The target is an SCP2 sterol-binding domain-containing protein from Deinococcus.

Target sequence: MTTPDSPAARLEARLFRVLTSAHSSPDADALVGRRAAITFQITDPDVTVRVSGRDGTQAVVTTGEAAREEDSDLTFGLSARVAHELWVGNLNPAAAVLSGQMTMRGPLTLALALAPGMRAMQAAYRAAVEEDGAAGRVSTPGA

Starting minibinder sequence: SNLLENGEFNAEELAKLAGYEENGEPPPSPEDFRKLFEKYKDDEELQEIMEEIEDSADASDEEILERIRKLFEYYLRKKKEEAQ

Predicted structure:
Amino acid sequence: MTTPDSPAARLEARLFRVLTSAHSSPDADALVGRRAAITFQITDPDVTVRVSGRDGTQAVVTTGEAAREEDSDLTFGLSARVAHELWVGNLNPAAAVLSGQMTMRGPLTLALALAPGMRAMQAAYRAAVEEDGAAGRVSTPGA
Amino acid sequence: SNLLENGEFNAEELAKLAGYEENGEPPPSPEDFRKLFEKYKDDEELQEIMEEIEDSADASDEEILERIRKLFEYYLRKKKEEAQ
């Protein structure tokens, strides 16, 4: 597949790496243990990523149309700018929902049960931002 | 309880789940919370409340609702202080 060098394509590639890294240990992955799936619907630029532990053995990361076409147990909607603040650790997820910066559909209890995995996501995201900066890969304006 | 399952969550829905009511006033809006979080971003009490909510992976439904209720009580207290 030929991938255009666009802000959306760069953000998608980054998030694919981040989610793959954060969910690389299935024995410790709450998504796998709970057989649950999460979708992030990101705007400005538009990127959809999904991570699913539904088969119970490993987490599967999808992007693009494949991610948009499957339902999930939790779906979060947020701009790329809000996602950045969330995943670098500057924005509390509950505060983002309460302030209207992020939407959440699905069980609150499931979201809270998966919150410890957010720290692994944050670590992987910060590493990816540093890696992309060192290589000259800039994903979105406004960082 | 199934009250914490399925649905879109926002400030108004969480207020209902937590049993928050203010006589003669609407529940806090997302903008009200945005202002609260901006104004009190360095307040340790607010930071602890939000961390406790985030650390609820093994909490019972009742514990989760109490932690959310604590946040709305904090909001109400700050609103009263600003009205003086």
């Amino acid at each position: 597949m030929t991938t255009p060098d666009s802000p959306a394509a760069r953000l998608e590639a980054r998030l694919f790496r981040v989610l793959t890294s954060a969910h690389s240990s299935p024995d410790a992955d709450a998504l796998v243990g709970r057989r649950a799936a999460i979708t992030f619907q990101i705007t400005d630029p538009d990127v959809t990523v999904r991570v699913s532990g539904r088969d119970g053995t490993q987490a599967v990361v999808t992007t693009g149309e494949a991610a948009r076409e499957e339902d999930s147990d939790l779906t979060f909607g947020l701009s790329a700018r809000v996602a950045h603040e969330l995943w670098v650790g500057n924005l509390n997820p509950a505060a983002a929902v309460l302030s209207g910066q992020m939407t959440m559909r699905g069980p609150l209890t499931l979201a809270l049960a998966l919150a410890p995995g957010m720290r692994a996501m944050q670590a992987a995201y910060r590493a990816a931002v540093e890696e992309d900066g060192a290589a000259g890969r800039v994903s979105t304006p406004g960082a | 309880s199934n009250l914490l399952e399925n649905g879109e969550f926002n400030a108004e829905e969480l207020a209902k789940l937590a049993g928050y009511e203010e006589n003669g006033e609407p529940p806090p809006s997302p903008e009200d919370f945005r202002k609260l979080f901006e104004k009190y971003k360095d307040d340790e009490e607010l930071q602890e409340i939000m961390e406790e909510i985030e650390d609820s992976a093994d909490a019972s439904d009742e514990e989760i609702l109490e932690r959310i209720r604590k946040l709305f009580e904090y909001y109400l207290r700050k609103k009263k202080e600003e009205a003086q």

Every structure and outcome here is a computed prediction, and none is a measurement.

Problem: In the starting template, F37 on helix 2 rests against target A95 and L98, and I64 on helix 4 meets target L112. Is F37L+I64V predicted to make this binder stickier?

Solution: No, it is predicted to be much less sticky, and the template stays. The candidate has no reliable bound arrangement. Both replacements shrink hydrophobic side chains, which may loosen the fit, though their effects cannot be separated.

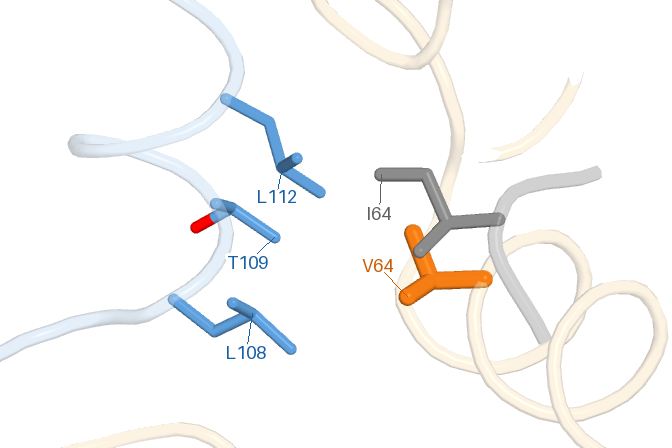
I64V beside target L108, T109 and L112, with the old side chain gray, the new one orange and target residues blue. Only one of the repeated predictions is pictured each time, with dashes for its possible hydrogen bonds; the description keeps to bonds found in a majority of the models.

Problem: Binder loop residue E5 grazes target P107, while I53 on helix 3 brushes target A94 and L112. Gain, loss or no change from E5D+I53V?

Solution: A predicted loss, so neither is kept. Both positions remain marginal, with D5 also grazing target T109. Binder L4 gains packing against target L108, and binder E54 a salt bridge to target R119, so the contacts do not explain the decline.

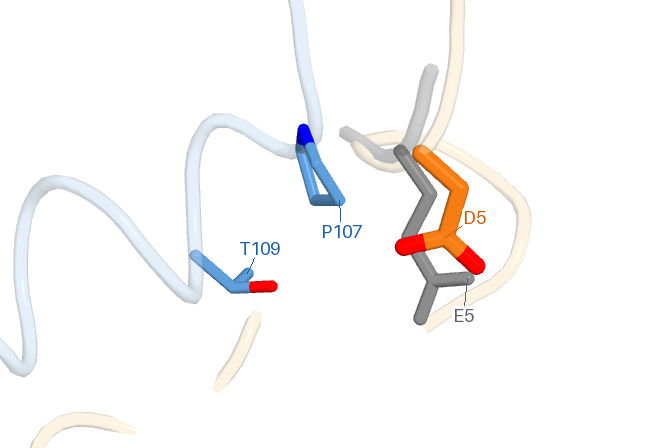
E5D with target P107 and T109.

Problem: Binder E5 lies at the edge of target P107, and E54 on helix 3 hydrogen-bonds to target N92. What is the expected binding outcome of E5K+E54M relative to the template?

Solution: Likely improved, and this candidate becomes the template. K5 stays peripheral, while M54 trades the hydrogen bond for packing against target P93 and A94. Methionine plausibly suits these nonpolar residues better than a charged glutamate does, although E5K may contribute.

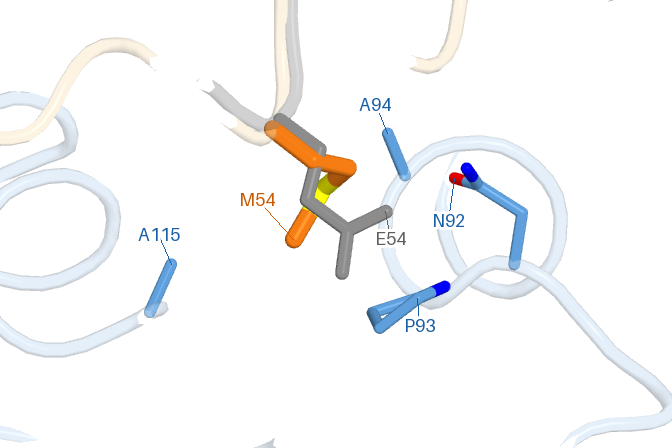
E54M with target N92, P93, A94 and A115.

Problem: Binder F37 covers target A95 and L98, and binder loop residue S56 sits against target L112. Should F37N+S56Y make the binder stickier?

Solution: No, far less sticky by prediction. N37 keeps target A95 and hydrogen-bonds to target N92 but leaves target L98, while Y56 packs against target L112 and A113. Binder M50 and M54 lose some packing, and binder D55 its salt bridge. A new polar bond may be poor compensation for the aromatic ring.

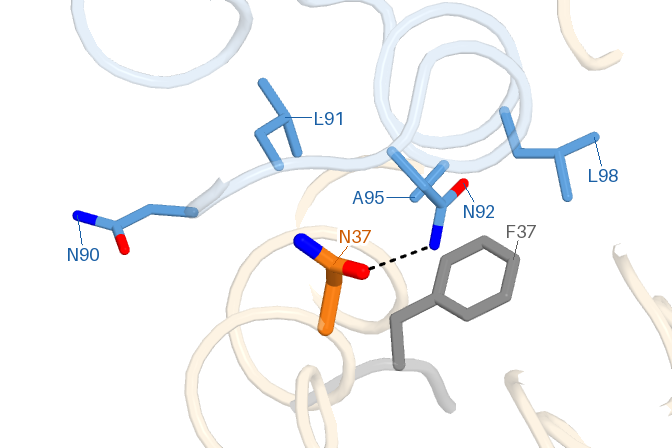
F37N with target N92, A95 and L98.

Problem: On the binder, L14 of helix 1 contacts target L98, D55 of helix 3 forms a salt bridge with target R119, and loop residue A57 meets target A113 and P116. Gain, loss or no change from L14A+D55E+A57E?

Solution: A large predicted loss. A14 and E55 make no lasting contact, though E57 keeps alanine's partners. The binder's early loop also shifts, with G7 taking over from F9 in bonding to the backbone of target M104. Lost hydrophobic bulk at 14 and a charge beside nonpolar residues at 57 could both matter.

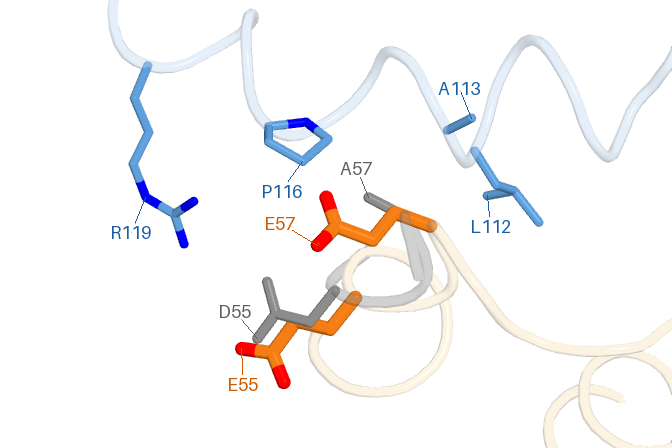
A57E+D55E with target L112, A113, P116 and R119.

Problem: Binder R34 on helix 2 skims target S99, while binder S56 and A57 lie against target L112, A113 and P116. How is R34N+S56G+A57E expected to bind relative to the template?

Solution: Likely much impaired. N34 only brushes target S99 and Q101, G56 and E57 make just glancing contacts, and binder D55 loses its salt bridge. Glycine's flexibility and glutamate's charge may unsettle the loop on this nonpolar stretch of target helix.

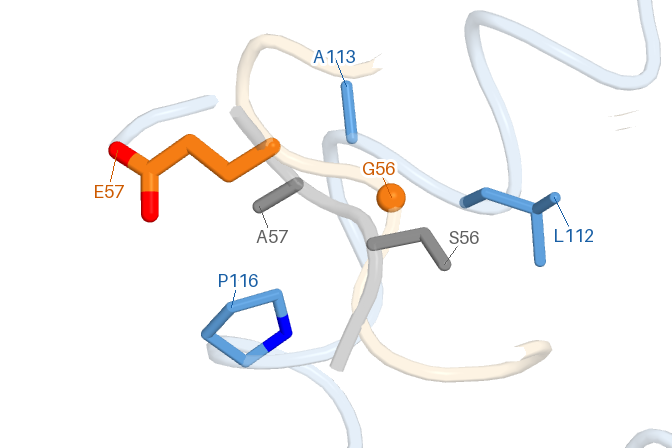
A57E+S56G with target L112, A113 and P116.

Problem: In the binder's early loop, G7 and F9 form backbone hydrogen bonds with target G106 and M104, respectively. F9 also packs against target M104 and L108, and F33 on helix 2 against target L98. Is G7K+F9V+F33I expected to be stickier?

Solution: No, much less sticky in the prediction. K7 loses the backbone bond, V9 keeps its own while contacting target V97 and M104, and I33 meets target L98 and S99. Binder F37 slips off target L98, and binder D55 loses its salt bridge. Exchanging two rings for smaller, branched side chains may disturb the surrounding packing.

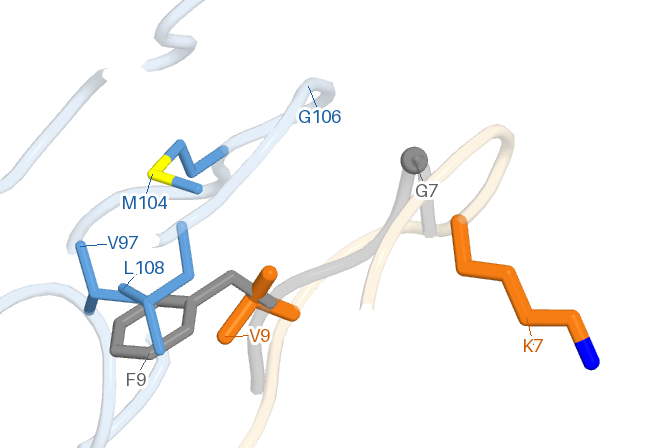
F9V+G7K with target V97, M104, G106 and L108.

Problem: Binder L14 leans on target L98, and P30 on helix 2 touches target S99. Gain, loss or no change from L14M+P30A?

Solution: Essentially no predicted change, so the template stands. M14 keeps target L98 and also reaches target L108, while A30 still meets target S99. Both replacements are nonpolar and seem to preserve the existing fit.

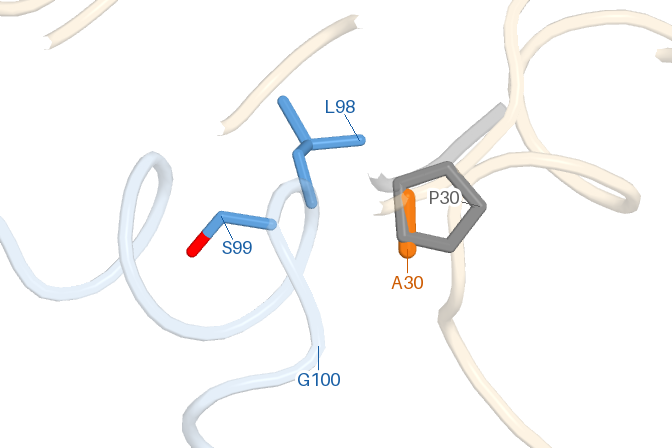
P30A with target L98, S99 and G100.

Problem: Binder loop residue N10 grazes target V97, whereas E13 on helix 1 and S29 in a binder loop have no stable target partner. What binding outcome is expected from N10S+E13K+S29T?

Solution: Likely comparable to the template, which is retained. None of the new residues holds a target contact, which probably explains why even a charge reversal makes little difference.

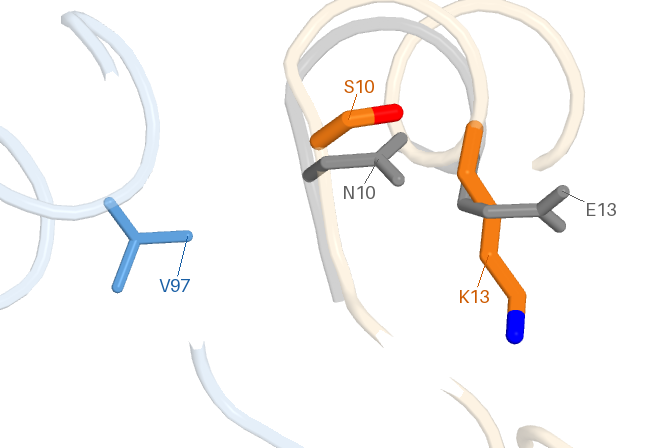
N10S+E13K with target V97.

Problem: Binder G7 and F9 bond to the target backbone at G106 and M104, and the F9 ring lies against target M104 and L108. Does G7W+F9M make the modelled binder stickier?

Solution: No, it is predicted to be about equally sticky, and it is not adopted. W7 has no persistent contact, and M9 retains only the packing on target L108. Both backbone bonds disappear, suggesting that they are dispensable here, though the contacts do not show what compensates.

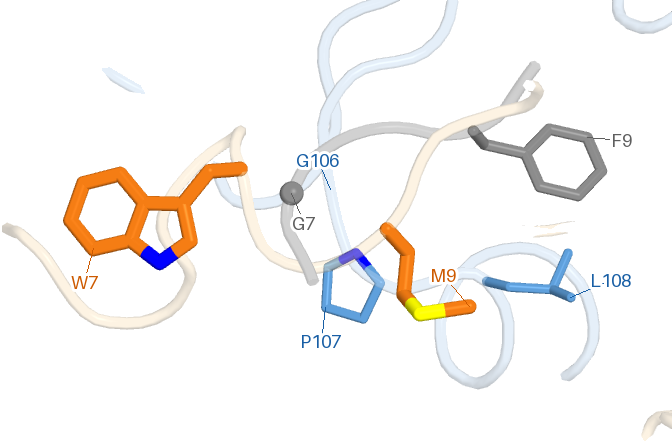
F9M+G7W with target G106, P107 and L108, the old binder overlaid on the new pose.

Problem: Binder N10 brushes target V97, binder F33 and F37 share target L98, and F37 also covers target A95. Gain, loss or no change from N10M+F33Y+F37I?

Solution: A large predicted loss, with no dependable pose from which to read contacts. Isoleucine may fail to fill the space of the ring at 37, as leucine may have earlier, but the added hydroxyl at 33 or methionine at 10 could also contribute.

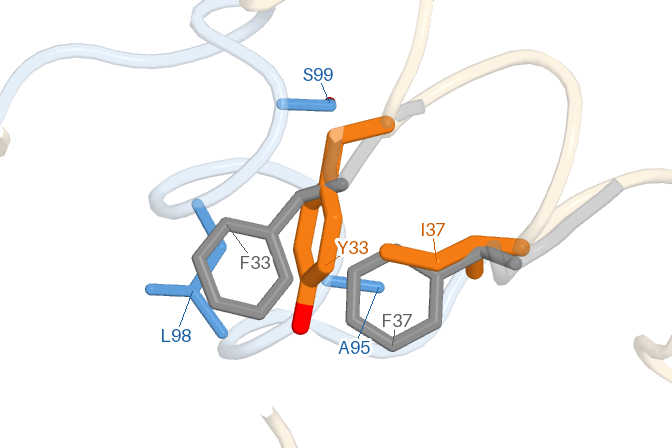
F33Y+F37I with target A95, L98 and S99.

Problem: Binder loop residue L4 has a backbone hydrogen bond to target L108 and packs against target T109, while binder F37 meets target A95 and L98. How should L4F+F37Q compare with the template in binding?

Solution: Likely severely impaired. F4 contacts target L108 and T109 without the backbone bond, and Q37 keeps only target A95. Binder L71 and F72 now reach target L98, but binder M50 and M54 leave target A94. A polar residue at 37 may upset this hydrophobic cluster.

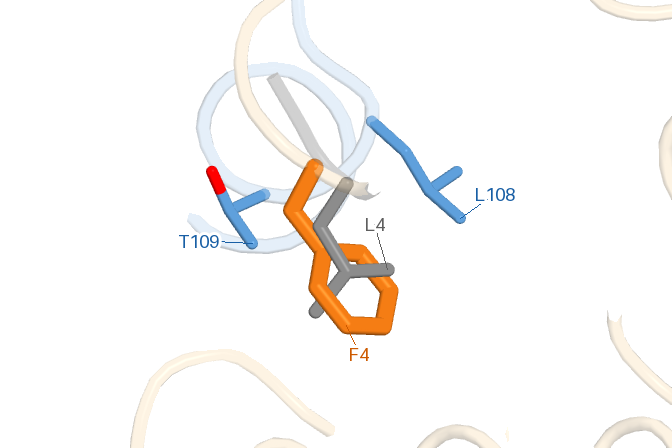
L4F with target L108 and T109.

Problem: Binder F37 contacts target A95 and L98, binder M54 meets target P93 and A94, and binder A57 touches target A113 and P116. Is F37I+M54E+A57G predicted to add stickiness?

Solution: No, the candidate is expected to be far less sticky, and it cannot be placed on the target with confidence. Each replacement removes nonpolar surface from a separate contact, so the damage may be cumulative.

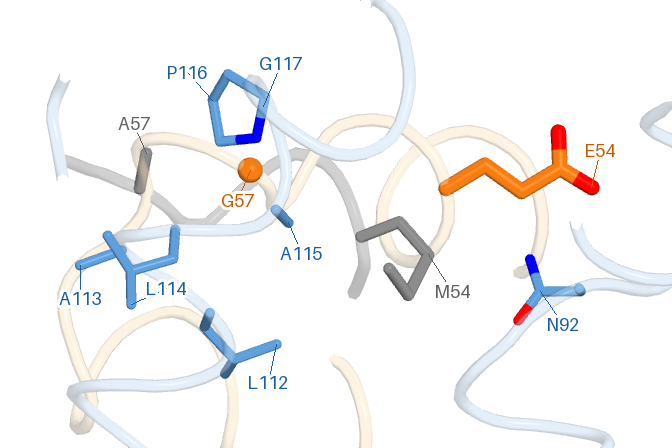
M54E+A57G with target N92, A113 and P116, the candidate overlaid on the template's pose.

Problem: Binder G7 bonds through its backbone to target G106, and binder P30 rests on target S99. Gain, loss or no change from G7K+P30A?

Solution: No appreciable change is predicted, and the template remains. K7 keeps the bond, which needs no particular side chain, and A30 keeps the packing. This suggests that the loss with G7K+F9V+F33I owes more to the ring replacements, or to the combination, than to lysine alone.

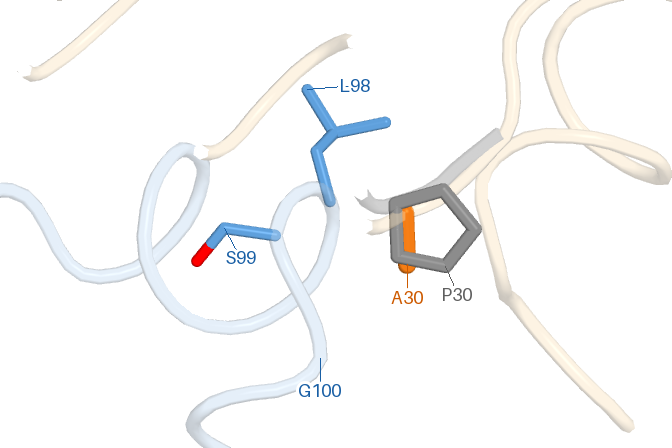
P30A beside target L98, S99 and G100.

Problem: Binder L17 on helix 1 has no regular target contact, while binder F37 spans target A95 and L98. What is the expected binding outcome of L17Y+F37A against the template?

Solution: Likely greatly impaired. Y17 still has no partner, and A37 scarcely reaches target A95. Binder F33, R34 and M54 find new contacts, but binder M50 loses target A95 and M54 loses target A94. With 17 outside the interface, the missing ring is the likelier cause.

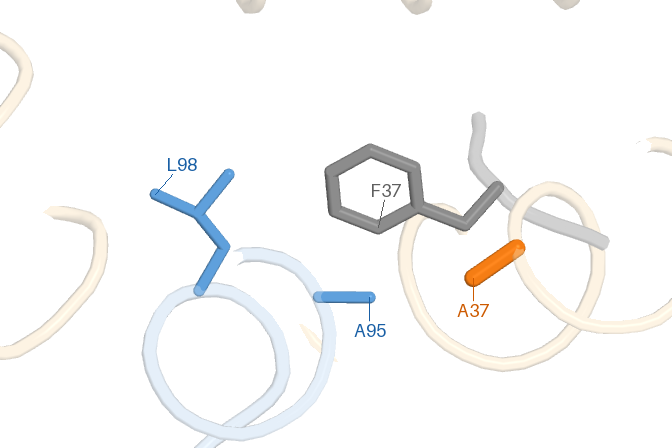
F37A with target A95 and L98.

Problem: Binder F9 engages target M104 and L108, binder M54 covers target P93 and A94, and binder A57 fits against target A113 and P116. Should F9Y+M54E+A57G make the binder stickier?

Solution: No, it is computed to be much less sticky. Y9 preserves phenylalanine's contacts, but E54 turns to target N92, packing and hydrogen-bonding there, and G57 only skims target L112 and A113. Lost nonpolar packing at 54 and 57 is the probable reason.

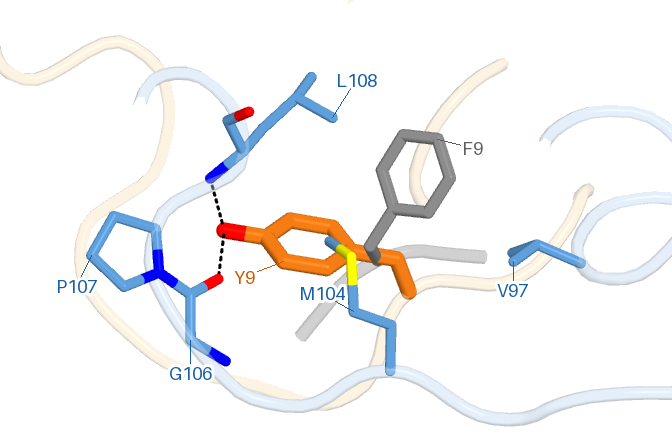
F9Y with target V97, M104 and L108.

Problem: Neither binder loop residue N2 nor Y74 on helix 4 contacts the target consistently. Gain, loss or no change from N2S+Y74F?

Solution: No real change in predicted binding, and neither is carried forward. S2 and F74 also lack steady contacts, so the target is probably indifferent to these modest replacements.

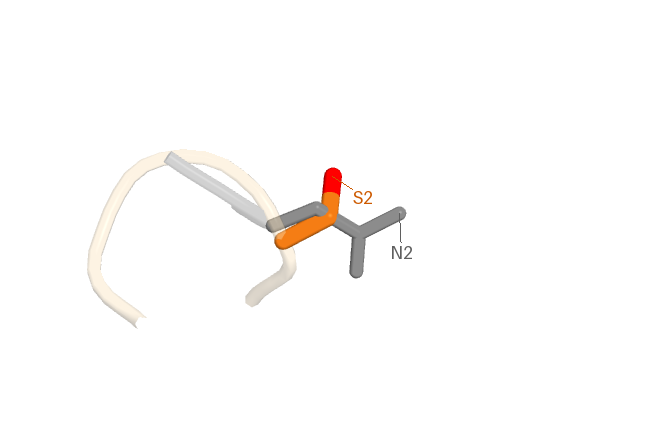
N2S, with no target residue near enough to draw.

Problem: Binder F9 bonds to target M104 and packs against it and target L108. Binder L14 touches target L98, and binder loop residue N23 has no lasting partner. How is F9Y+L14F+N23Q expected to bind relative to the template?

Solution: Likely improved, making this candidate the template. Y9 keeps the same contacts, Q23 remains uninvolved, and F14 spans target L98 and L108. A rigid ring may fill the space between these leucines better than methionine, which reaches both without a gain, though no candidate isolates L14F.

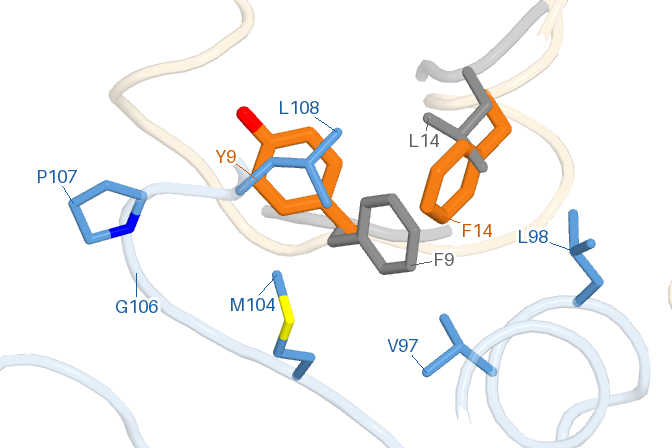
F9Y+L14F with target L98, M104 and L108.

Problem: Binder L4 bonds to the backbone of target L108 and rests on target T109. On binder helix 4, I64 contacts target L112 and L71 grazes target L98. Is L4F+I64V+L71H predicted to be stickier?

Solution: No, far less sticky by prediction, so the template is unchanged. No trustworthy pose emerges. Extra bulk at 4, a shorter side chain at 64 and polarity at 71 are all possible causes.

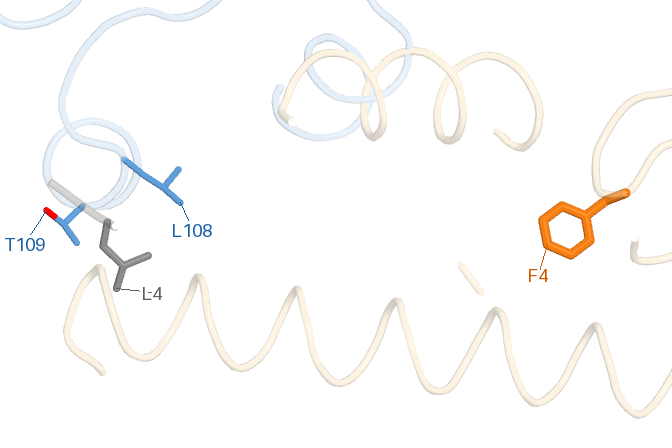
L4F with target L108 and T109, the candidate overlaid on the template's pose.

The best design overall carries E5K+E54M and F9Y+L14F+N23Q. It is predicted to bind far better than the starting design, and its interface is modelled with confidence.

Final sequence: SNLLKNGEYNAEEFAKLAGYEEQGEPPPSPEDFRKLFEKYKDDEELQEIMEEIMDSADASDEEILERIRKLFEYYLRKKKEEAQ

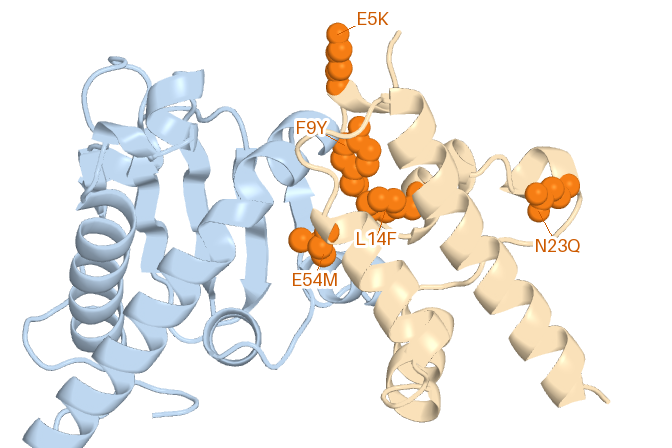
The whole final complex, with the target pale blue, the binder pale orange and side chains that differ from the start as orange spheres.

The predictions favor a binder that covers the target's nonpolar patches with closely fitting hydrophobic side chains. Aromatic binder residues F14, F33 and F37 gather around target L98, and F37 has the strongest support: every candidate replacing it fares far worse, although always alongside other replacements. Binder M50 and M54 suit target N92 through A95, while binder S56, A57 and I64 cover target L112, A113 and P116.

In the binder's early loop, L4, G7 and Y9 supply backbone hydrogen bonds. There is some freedom here, since 7 tolerates lysine, or tryptophan when paired with methionine at 9. Binder position 30 accepts alanine, and replacements confined to residues outside the interface change little.

The predictions disfavor smaller or polar residues at binder position 37, glutamate at 54, and glutamate or glycine at 57. L4F, L14A, I64V and replacements of binder F33 or S56 also warrant caution, as they appear only in combinations predicted to bind much less well.